# Mutating a minibinder against 30S ribosomal protein S26e

The target, 30S ribosomal protein S26e: MGGVRPGKVTRRTGEKCPICGREMVQTVSWGTVFSVEVIDDENDDEFFGRKRRVKKESISKAYCPVHGTMQRIRIKQEAEKLPKGEKERIEILRKIGVSEKNLQYMLSHFDEKREYIVQELKRVEEGWEK

The starting binder: MSEEEEDETMEALKGILQKLRELIKKSKKSEKLRRLAEKYTERAMQSDDPEVLFTAIWVLIWLIIKIR

Modelled complex:
Amino acid sequence: MGGVRPGKVTRRTGEKCPICGREMVQTVSWGTVFSVEVIDDENDDEFFGRKRRVKKESISKAYCPVHGTMQRIRIKQEAEKLPKGEKERIEILRKIGVSEKNLQYMLSHFDEKREYIVQELKRVEEGWEK
Amino acid sequence: MSEEEEDETMEALKGILQKLRELIKKSKKSEKLRRLAEKYTERAMQSDDPEVLFTAIWVLIWLIIKIR
Repeated sequence: MGGVRPGKVTRRTGEKCPICGREMVQTVSWGTVFSVEVIDDENDDEFFGRKRRVKKESISKAYCPVHGTMQRIRIKQEAEKLPKGEKERIEILRKIGVSEKNLQYMLSHFDEKREYIVQELKRVEEGWEK
Repeated sequence: MSEEEEDETMEALKGILQKLRELIKKSKKSEKLRRLAEKYTERAMQSDDPEVLFTAIWVLIWLIIKIR
């Protein structure tokens, strides 16, 4: 809390990461923000706007040092559930007439997109598409 | 160059997405989920990025499975 010096600390939150059990932490930081003040002044130095440093405090969301924020943790957990429907996914694609070439393309790239697919699902459910 | 292969891939992905949309449309499943899926599909169909179409196909498949 000292004067205007920038700094940051990491605080324990008391919550634990669902994946690994590490205590979730958050970063509290403060620093300078340039605040431009326009001052009428008898000095003809037209640049008075520089200056005033304002202490600004910022608090991060709680995060696991290994796995990231709770949003990222939930996406990772949900992405691990996607493989359960693999046979059903193939049945749907074959039922609508997807060629074997395109089926292999879709399947071969699925694993690398798991987390992205979950992110898009959440956006759809949260009304991101408006 | 493989411009022809990219165009064929885009057409194939759009075709798959269209068939999935029609499958969801015929379903008597949740109206809210069906509307979200149709809106998402319509937006994805406007894209020229095969990665967007690829992801949308898997999203729709997952939604179909989730609501079965």

All structures and changes in binding described here are computed predictions, not measurements.

## Helix 3 and its neighbours

In which direction do valine 52 to tyrosine and threonine 55 to isoleucine push binding? On binder helix 3, Val52 has no steady partner, while Thr55 touches target Tyr116, Ile117 and Glu120.

Result: Upward, the prediction says, and both mutations carry forward into the best design so far, from which each round starts. Tyr52 hydrogen-bonds to target Glu120, and Ile55 keeps threonine's partners. Either the new bond or the greasier side chain could be responsible.

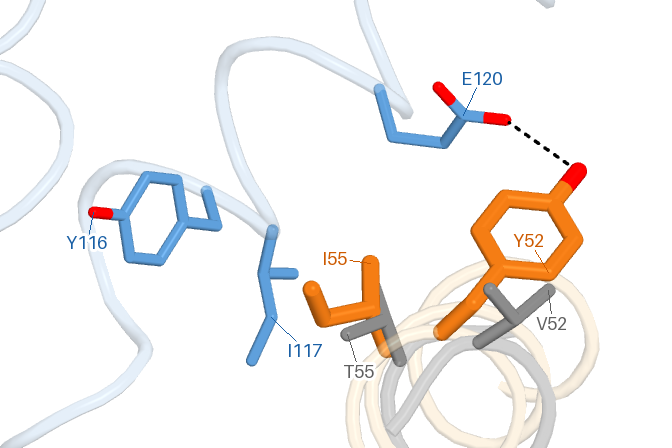
Valine 52 to tyrosine and threonine 55 to isoleucine (old side chains gray, new orange), with target Tyr116, Ile117 and Glu120 in blue. Dashes in these pictures mark polar contacts in a single prediction; the text goes by what most predictions agree on, which may be fewer bonds.

With alanine 12 to serine and valine 59 to leucine, does the modelled binder become less sticky? Ala12, on helix 1, grazes target Asn102; Val59 rests against target Glu120 and Leu121.

Result: Yes, it is predicted to be far less sticky, so neither is kept. No reliable bound structure emerges; perhaps leucine fits poorly in valine's space.

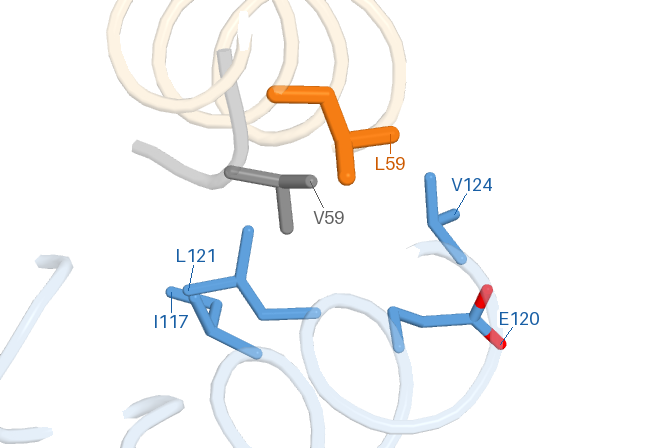
Valine 59 to leucine, beside target Glu120 and Leu121.

What is the direction of any change in binding for tryptophan 62 to methionine? Trp62 lies against target Leu82 and Leu121.

Result: Upward: predicted binding improves, and the mutation stays. Met62 keeps both partners and adds target Arg89, Phe110 and Ile117, probably because a flexible chain reaches where a rigid ring cannot.

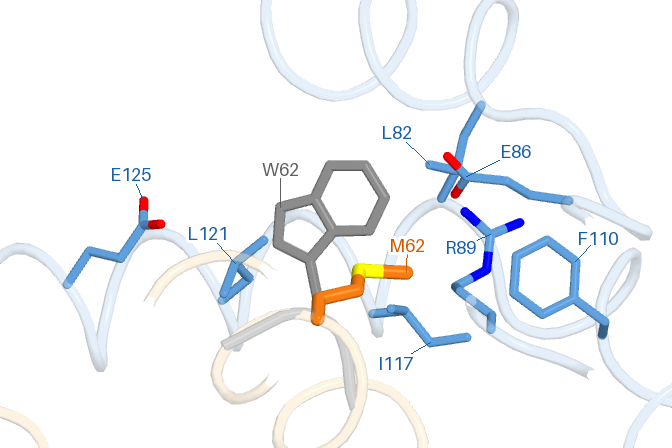
Tryptophan 62 to methionine, among target Leu82, Arg89, Phe110, Ile117 and Leu121.

How is binding affected by leucine 13 to arginine and isoleucine 65 to threonine? Leu13, on helix 1, brushes target Tyr105 and Met106; Ile65 meets target Glu88, Arg89 and Ile92.

Result: Very negatively, by prediction, and both are dropped. The complex cannot be modelled with confidence, though losing two hydrophobic side chains is a plausible cause.

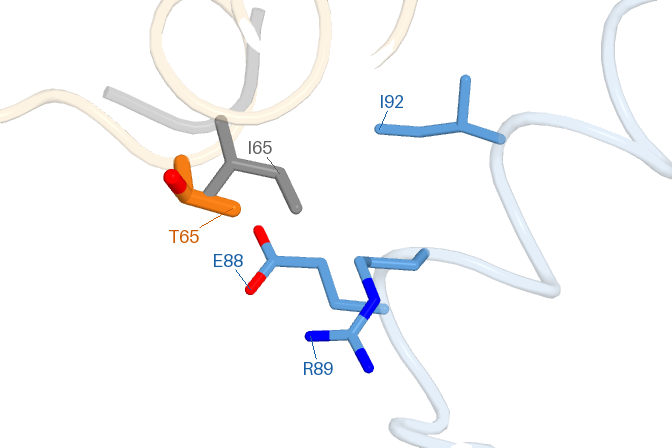
Isoleucine 65 to threonine, overlaid on the earlier design's pose, with target Glu88, Arg89 and Ile92.

After aspartate 7 to arginine, methionine 45 to arginine and tryptophan 58 to asparagine, is the binder predicted to bind more or less avidly? Asp7 (helix 1) and Met45 (helix 2) lack steady partners. Trp58 touches target Arg89, Leu93, Met106, Leu107, Phe110 and Ile117, and hydrogen-bonds to Met106's backbone.

Result: More avidly, the prediction suggests, and all three join the best design so far. Neither arginine finds a steady partner, and Asn58 retains only target Phe110 and Ile117. Binder Tyr52 also loses its hydrogen bond. The contacts do not explain this gain.

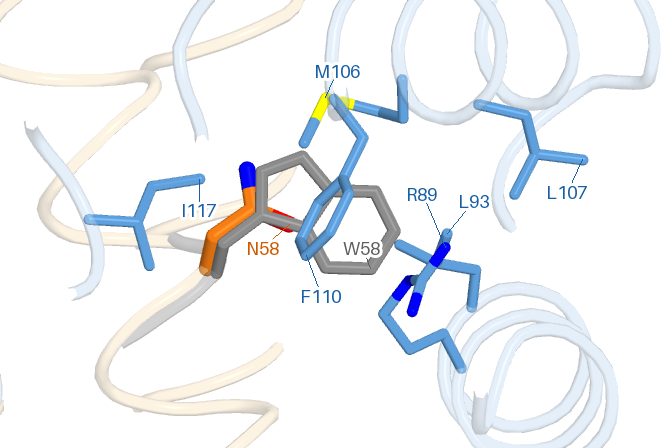
Tryptophan 58 to asparagine, with target Arg89, Met106, Phe110 and Ile117.

Do alanine 12 to serine and leucine 63 to proline weaken the modelled interaction? Ala12 skims target Asn102; Leu63 sits against target Leu121, Glu125 and Trp128.

Result: Yes, the predicted interaction weakens greatly, and both are discarded. No dependable complex appears. Proline lacks the backbone hydrogen a helix needs and probably disrupts helix 3.

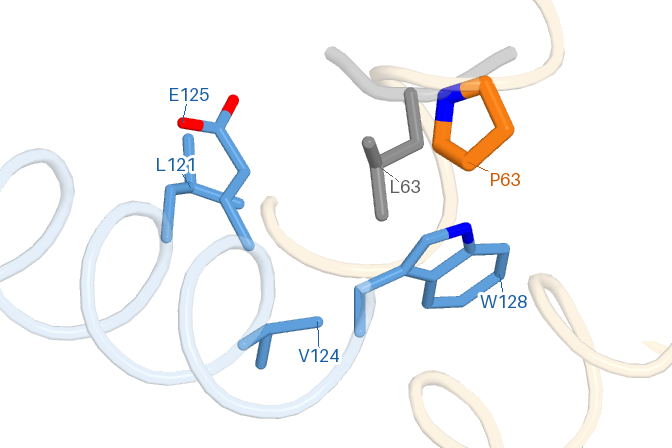
Leucine 63 to proline, near target Leu121, Glu125 and Trp128.

Which way do glutamate 51 to leucine and asparagine 58 to tyrosine push binding? Glu51 forms a salt bridge with target Lys113; Asn58 touches target Phe110 and Ile117.

Result: Sharply downward in the prediction, so neither stays. Leu51 adds target Tyr116, and Tyr58 adds target Arg89 and Met106, but the salt bridge disappears. That loss, or renewed bulk at 58, may outweigh the extra packing.

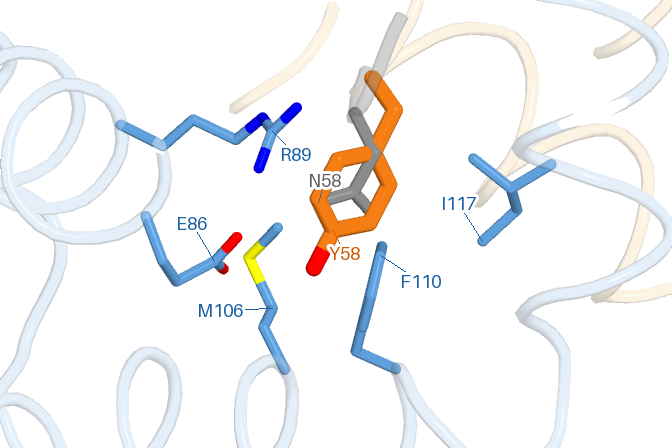
Asparagine 58 to tyrosine, among target Arg89, Met106, Phe110 and Ile117.

Is the binder expected to become less sticky with valine 59 to asparagine and lysine 66 to histidine? Val59 contacts target Glu120 and Leu121; Lys66 pairs with target Glu125's opposite charge.

Result: Yes, much less sticky as computed; both are rejected. With no trustworthy structure, the loss of a nonpolar contact and a salt bridge is only a likely explanation.

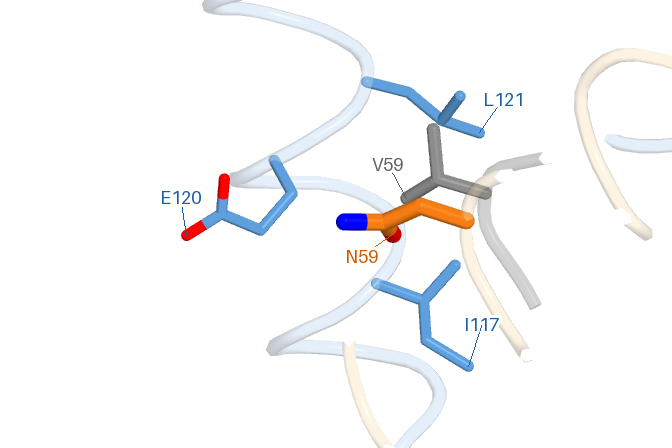
Valine 59 to asparagine, beside target Ile117, Glu120 and Leu121.

## Contacts across the three helices

For leucine 33 to phenylalanine and leucine 63 to asparagine, what direction does any binding change take? Leu33, on helix 2, touches target Trp128; Leu63 meets target Leu121, Glu125 and Trp128.

Result: Downward: predicted binding deteriorates badly, and neither is retained. Phe33 contacts target Leu121, while Asn63 holds nothing steadily, suggesting that a small polar group suits this patch poorly.

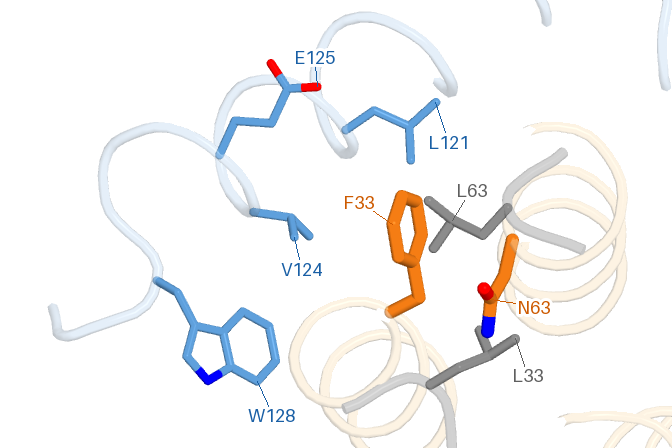
Leucine 33 to phenylalanine and leucine 63 to asparagine, with target Leu121 and Trp128.

How is binding affected by isoleucine 16 to valine, leucine 36 to tyrosine and arginine 68 to glutamine? Ile16 (helix 1) touches target Val98 and Met106, Leu36 (helix 2) touches target Val124 and Trp128, and the terminal Arg68 salt-bridges to target Glu91.

Result: Negatively, as modelled, so all are dropped. Tyr36 keeps leucine's partners, but the shorter Val16 misses target Met106 and neutral Gln68 loses the bridge. Either loss could matter.

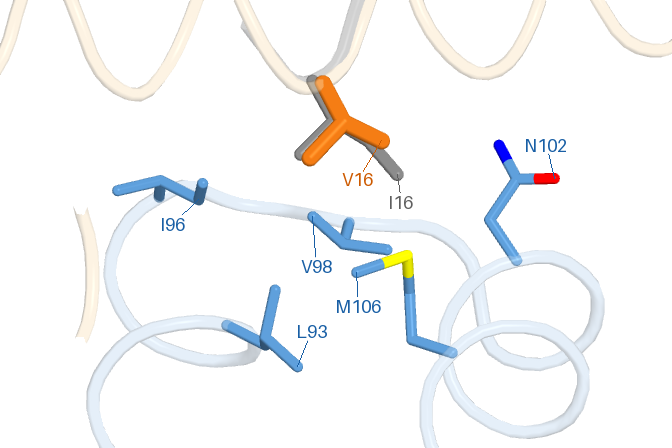
Isoleucine 16 to valine, near target Val98 and Met106.

After lysine 19 to asparagine, glutamate 51 to glutamine and phenylalanine 54 to isoleucine, is computed binding more or less avid? Lys19, on helix 1, touches target Ile96 and hydrogen-bonds to Gly97's backbone. Glu51 pairs with target Lys113, and Phe54 nestles among target Tyr105, Met106, His109, Phe110 and Lys113.

Result: Less avid, it seems from the prediction, and none is kept. The hydrogen bond and salt bridge vanish, and Ile54 reaches only target Tyr105 and His109. The cost may be shared.

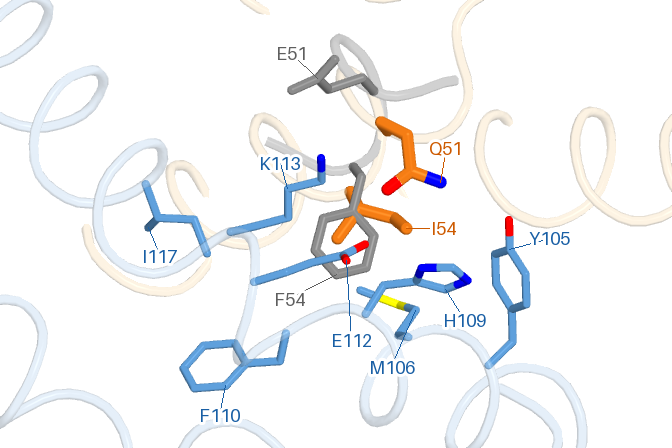
Glutamate 51 to glutamine and phenylalanine 54 to isoleucine, with target Tyr105, His109 and Lys113.

Do leucine 23 to glutamate, phenylalanine 54 to isoleucine and leucine 63 to isoleucine weaken the predicted interaction? Leu23, on helix 1, lies on target Lys95 and Ile96; Phe54 occupies the pocket just described; Leu63 meets target Leu121, Glu125 and Trp128.

Result: Yes, the computed interaction is far weaker, and all are rejected. Glu23 only grazes target Lys95, Ile54 retains just target Tyr105 and His109, and Ile63 skims target Val124 and Trp128. Looser hydrophobic packing is the likely cause.

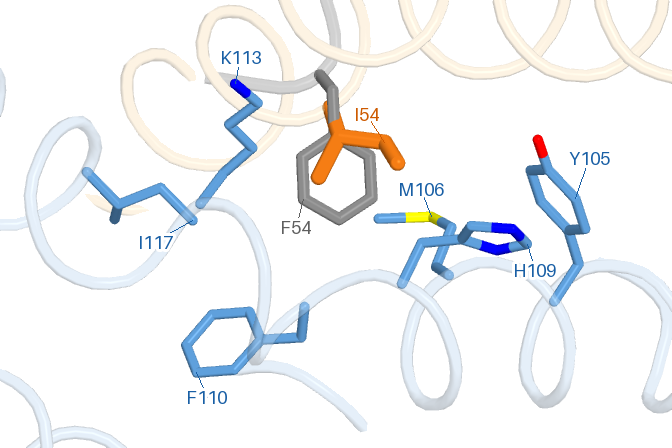
Phenylalanine 54 to isoleucine, among target Tyr105, Met106, His109 and Phe110.

In which direction do glutamate 8 to lysine, leucine 33 to glutamate and glutamate 51 to lysine push binding? Glu8, on helix 1, brushes target Lys101, Leu33 touches target Trp128, and Glu51 pairs with target Lys113.

Result: Steeply downward, by prediction; none survives. No convincing complex forms, but the new lysines may repel the target's, and glutamate probably replaces leucine poorly beside an aromatic ring.

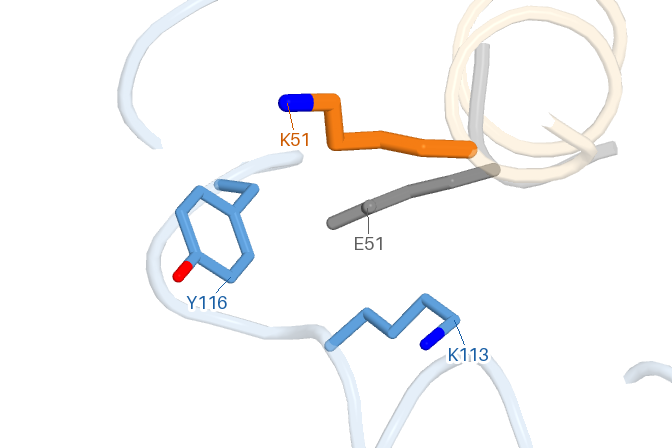
Glutamate 51 to lysine, beside target Lys113 and Tyr116.

## The target surface around Tyr105 and Phe110

With threonine 9 to tyrosine, does the modelled binder become less sticky? Thr9, on helix 1, rests on target Tyr105.

Result: Yes, predicted stickiness falls, so threonine stays. Tyr9 keeps the contact and adds a hydrogen bond to target Tyr105, but binder Phe54 loses that partner. The new ring may disturb existing packing.

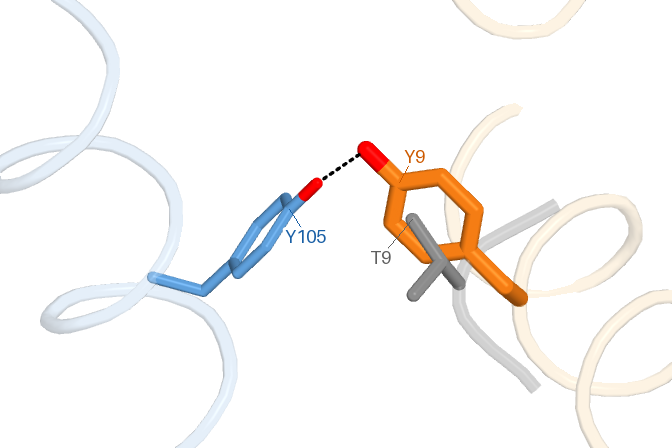
Threonine 9 to tyrosine, beside target Tyr105.

For asparagine 58 to aspartate, which direction does binding take, if any? Asn58 lies against target Phe110 and Ile117.

Result: Downward: modelled binding deteriorates severely, and asparagine remains. Asp58 has the same partners and nearly the same shape, so the likely penalty is placing a negative charge against hydrophobic residues.

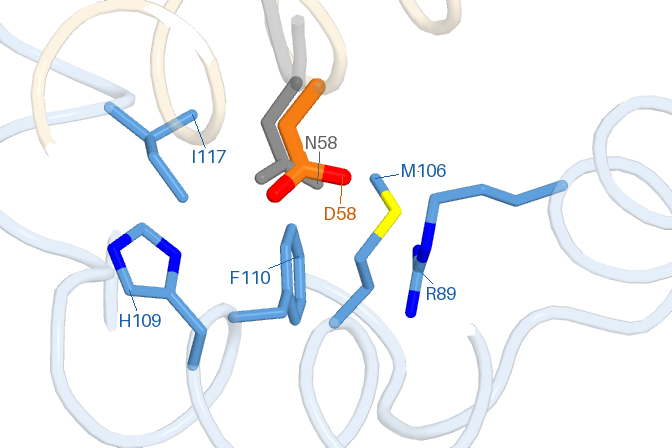
Asparagine 58 to aspartate, with target Phe110 and Ile117.

How is binding affected by phenylalanine 54 to alanine? The ring contacts target Tyr105, Met106, His109, Phe110 and Lys113.

Result: Negatively, in the prediction, and the mutation is dropped. Ala54 touches only target Met106 and His109, presumably leaving the pocket underfilled.

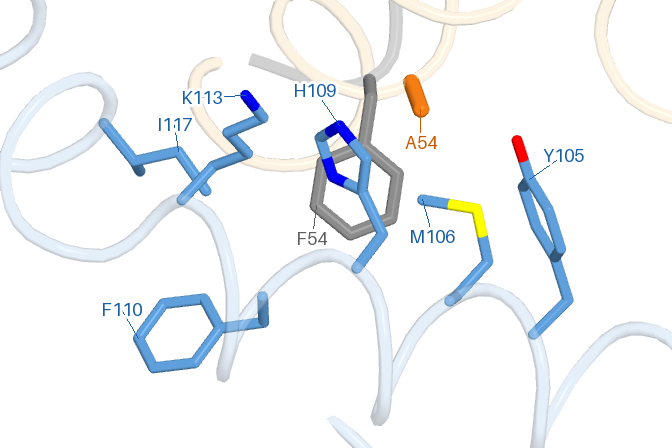
Phenylalanine 54 to alanine, among target Tyr105, Met106, His109 and Phe110.

After phenylalanine 54 to tyrosine, which adds a hydroxyl to the ring in that same pocket, is the binder predicted to bind more or less avidly?

Result: Less avidly, the computation suggests, so phenylalanine stays. Tyr54 keeps most of the packing and hydrogen-bonds to the backbone of target Met106, His109 and Phe110. Those bonds may not repay the cost of removing water from the hydroxyl.

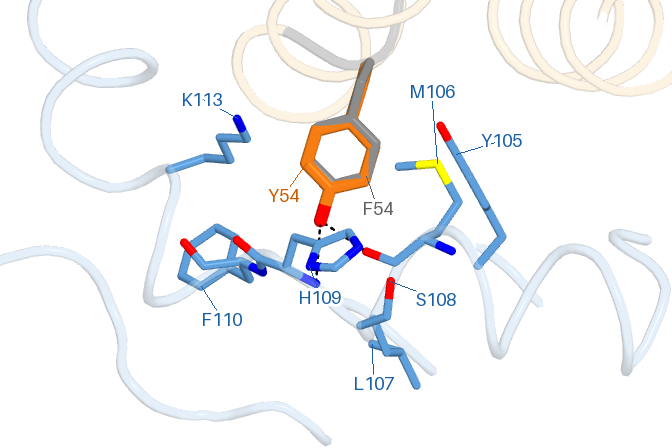
Phenylalanine 54 to tyrosine, near target Met106, His109 and Phe110.

Do lysine 32 to histidine and phenylalanine 54 to asparagine weaken the computed interaction? Lys32, on helix 2, leans on target Trp128 and hydrogen-bonds to its backbone; Phe54 spans the pocket from target Tyr105 to Lys113.

Result: Yes, a large weakening is predicted, and neither is kept. His32 has no steady partner, and Asn54 touches only target Met106. Two separate anchors probably loosen together.

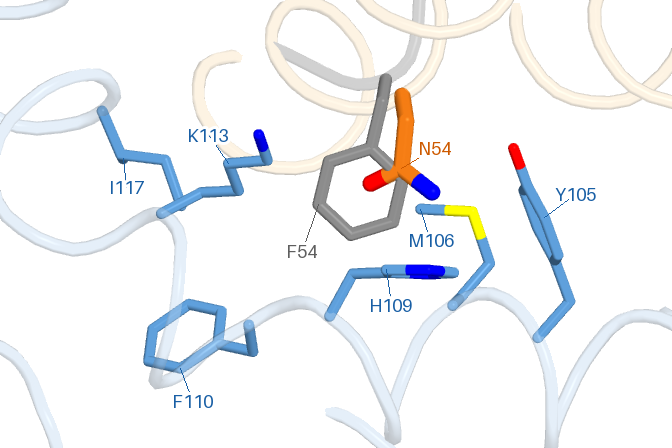
Phenylalanine 54 to asparagine, with target Tyr105, Met106 and Phe110.

Which way do leucine 36 to asparagine, glutamate 51 to asparagine and phenylalanine 54 to isoleucine push binding? Leu36 contacts target Val124 and Trp128, Glu51 salt-bridges to target Lys113, and Phe54 fills its pocket.

Result: Downward, as computed, leaving the best design so far unchanged. Asn36 hydrogen-bonds to target Val124's backbone but loses Trp128, Asn51 trades the salt bridge for a hydrogen bond, and Ile54 misses target Phe110. The new bonds apparently fail to compensate.

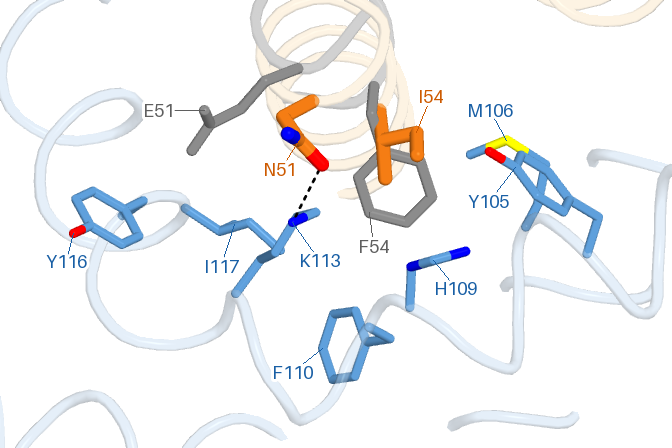
Glutamate 51 to asparagine and phenylalanine 54 to isoleucine, with target His109, Phe110 and Lys113.

## The whole interface

The best design overall: MSEEEERETMEALKGILQKLRELIKKSKKSEKLRRLAEKYTERARQSDDPEYLFIAINVLIMLIIKIR

It carries Arg7, Arg45, Tyr52, Ile55, Asn58 and Met62. Its interface is confidently modelled, and its predicted binding is far better than the starting design's.

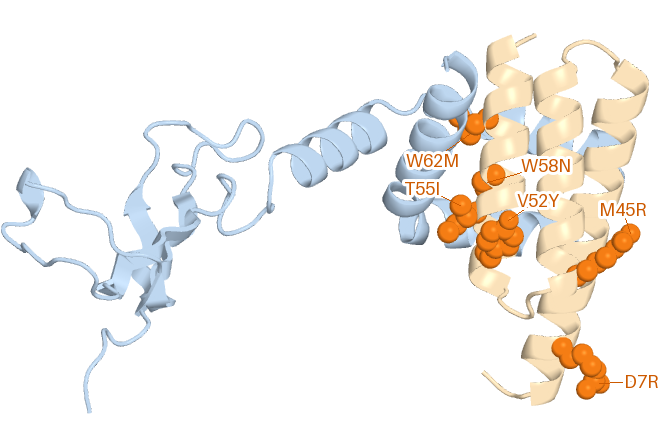
The final complex, with the target pale blue, the binder pale orange and side chains that differ from the start as orange spheres.

What does this target want from a binder? The predictions favor a largely hydrophobic helix 3. Single mutations give the clearest evidence: phenylalanine at 54 over alanine or tyrosine, neutral asparagine at 58 over aspartate, and flexible methionine at 62 over tryptophan.

Combined mutations suggest, less firmly, keeping nonpolar binder Ile55, Val59, Leu63 and Ile65, flanked by Ile16 and Leu23 on helix 1 and Leu33 and Leu36 on helix 2. They also favor complementary charges: binder Glu51, Lys66 and Arg68 opposite target Lys113, Glu125 and Glu91, respectively.

The predictions argue against charges on hydrophobic patches, proline within helix 3, and tyrosine at binder position 9. Extra contacts alone are a poor guide, since several variants gain hydrogen bonds yet lose predicted affinity.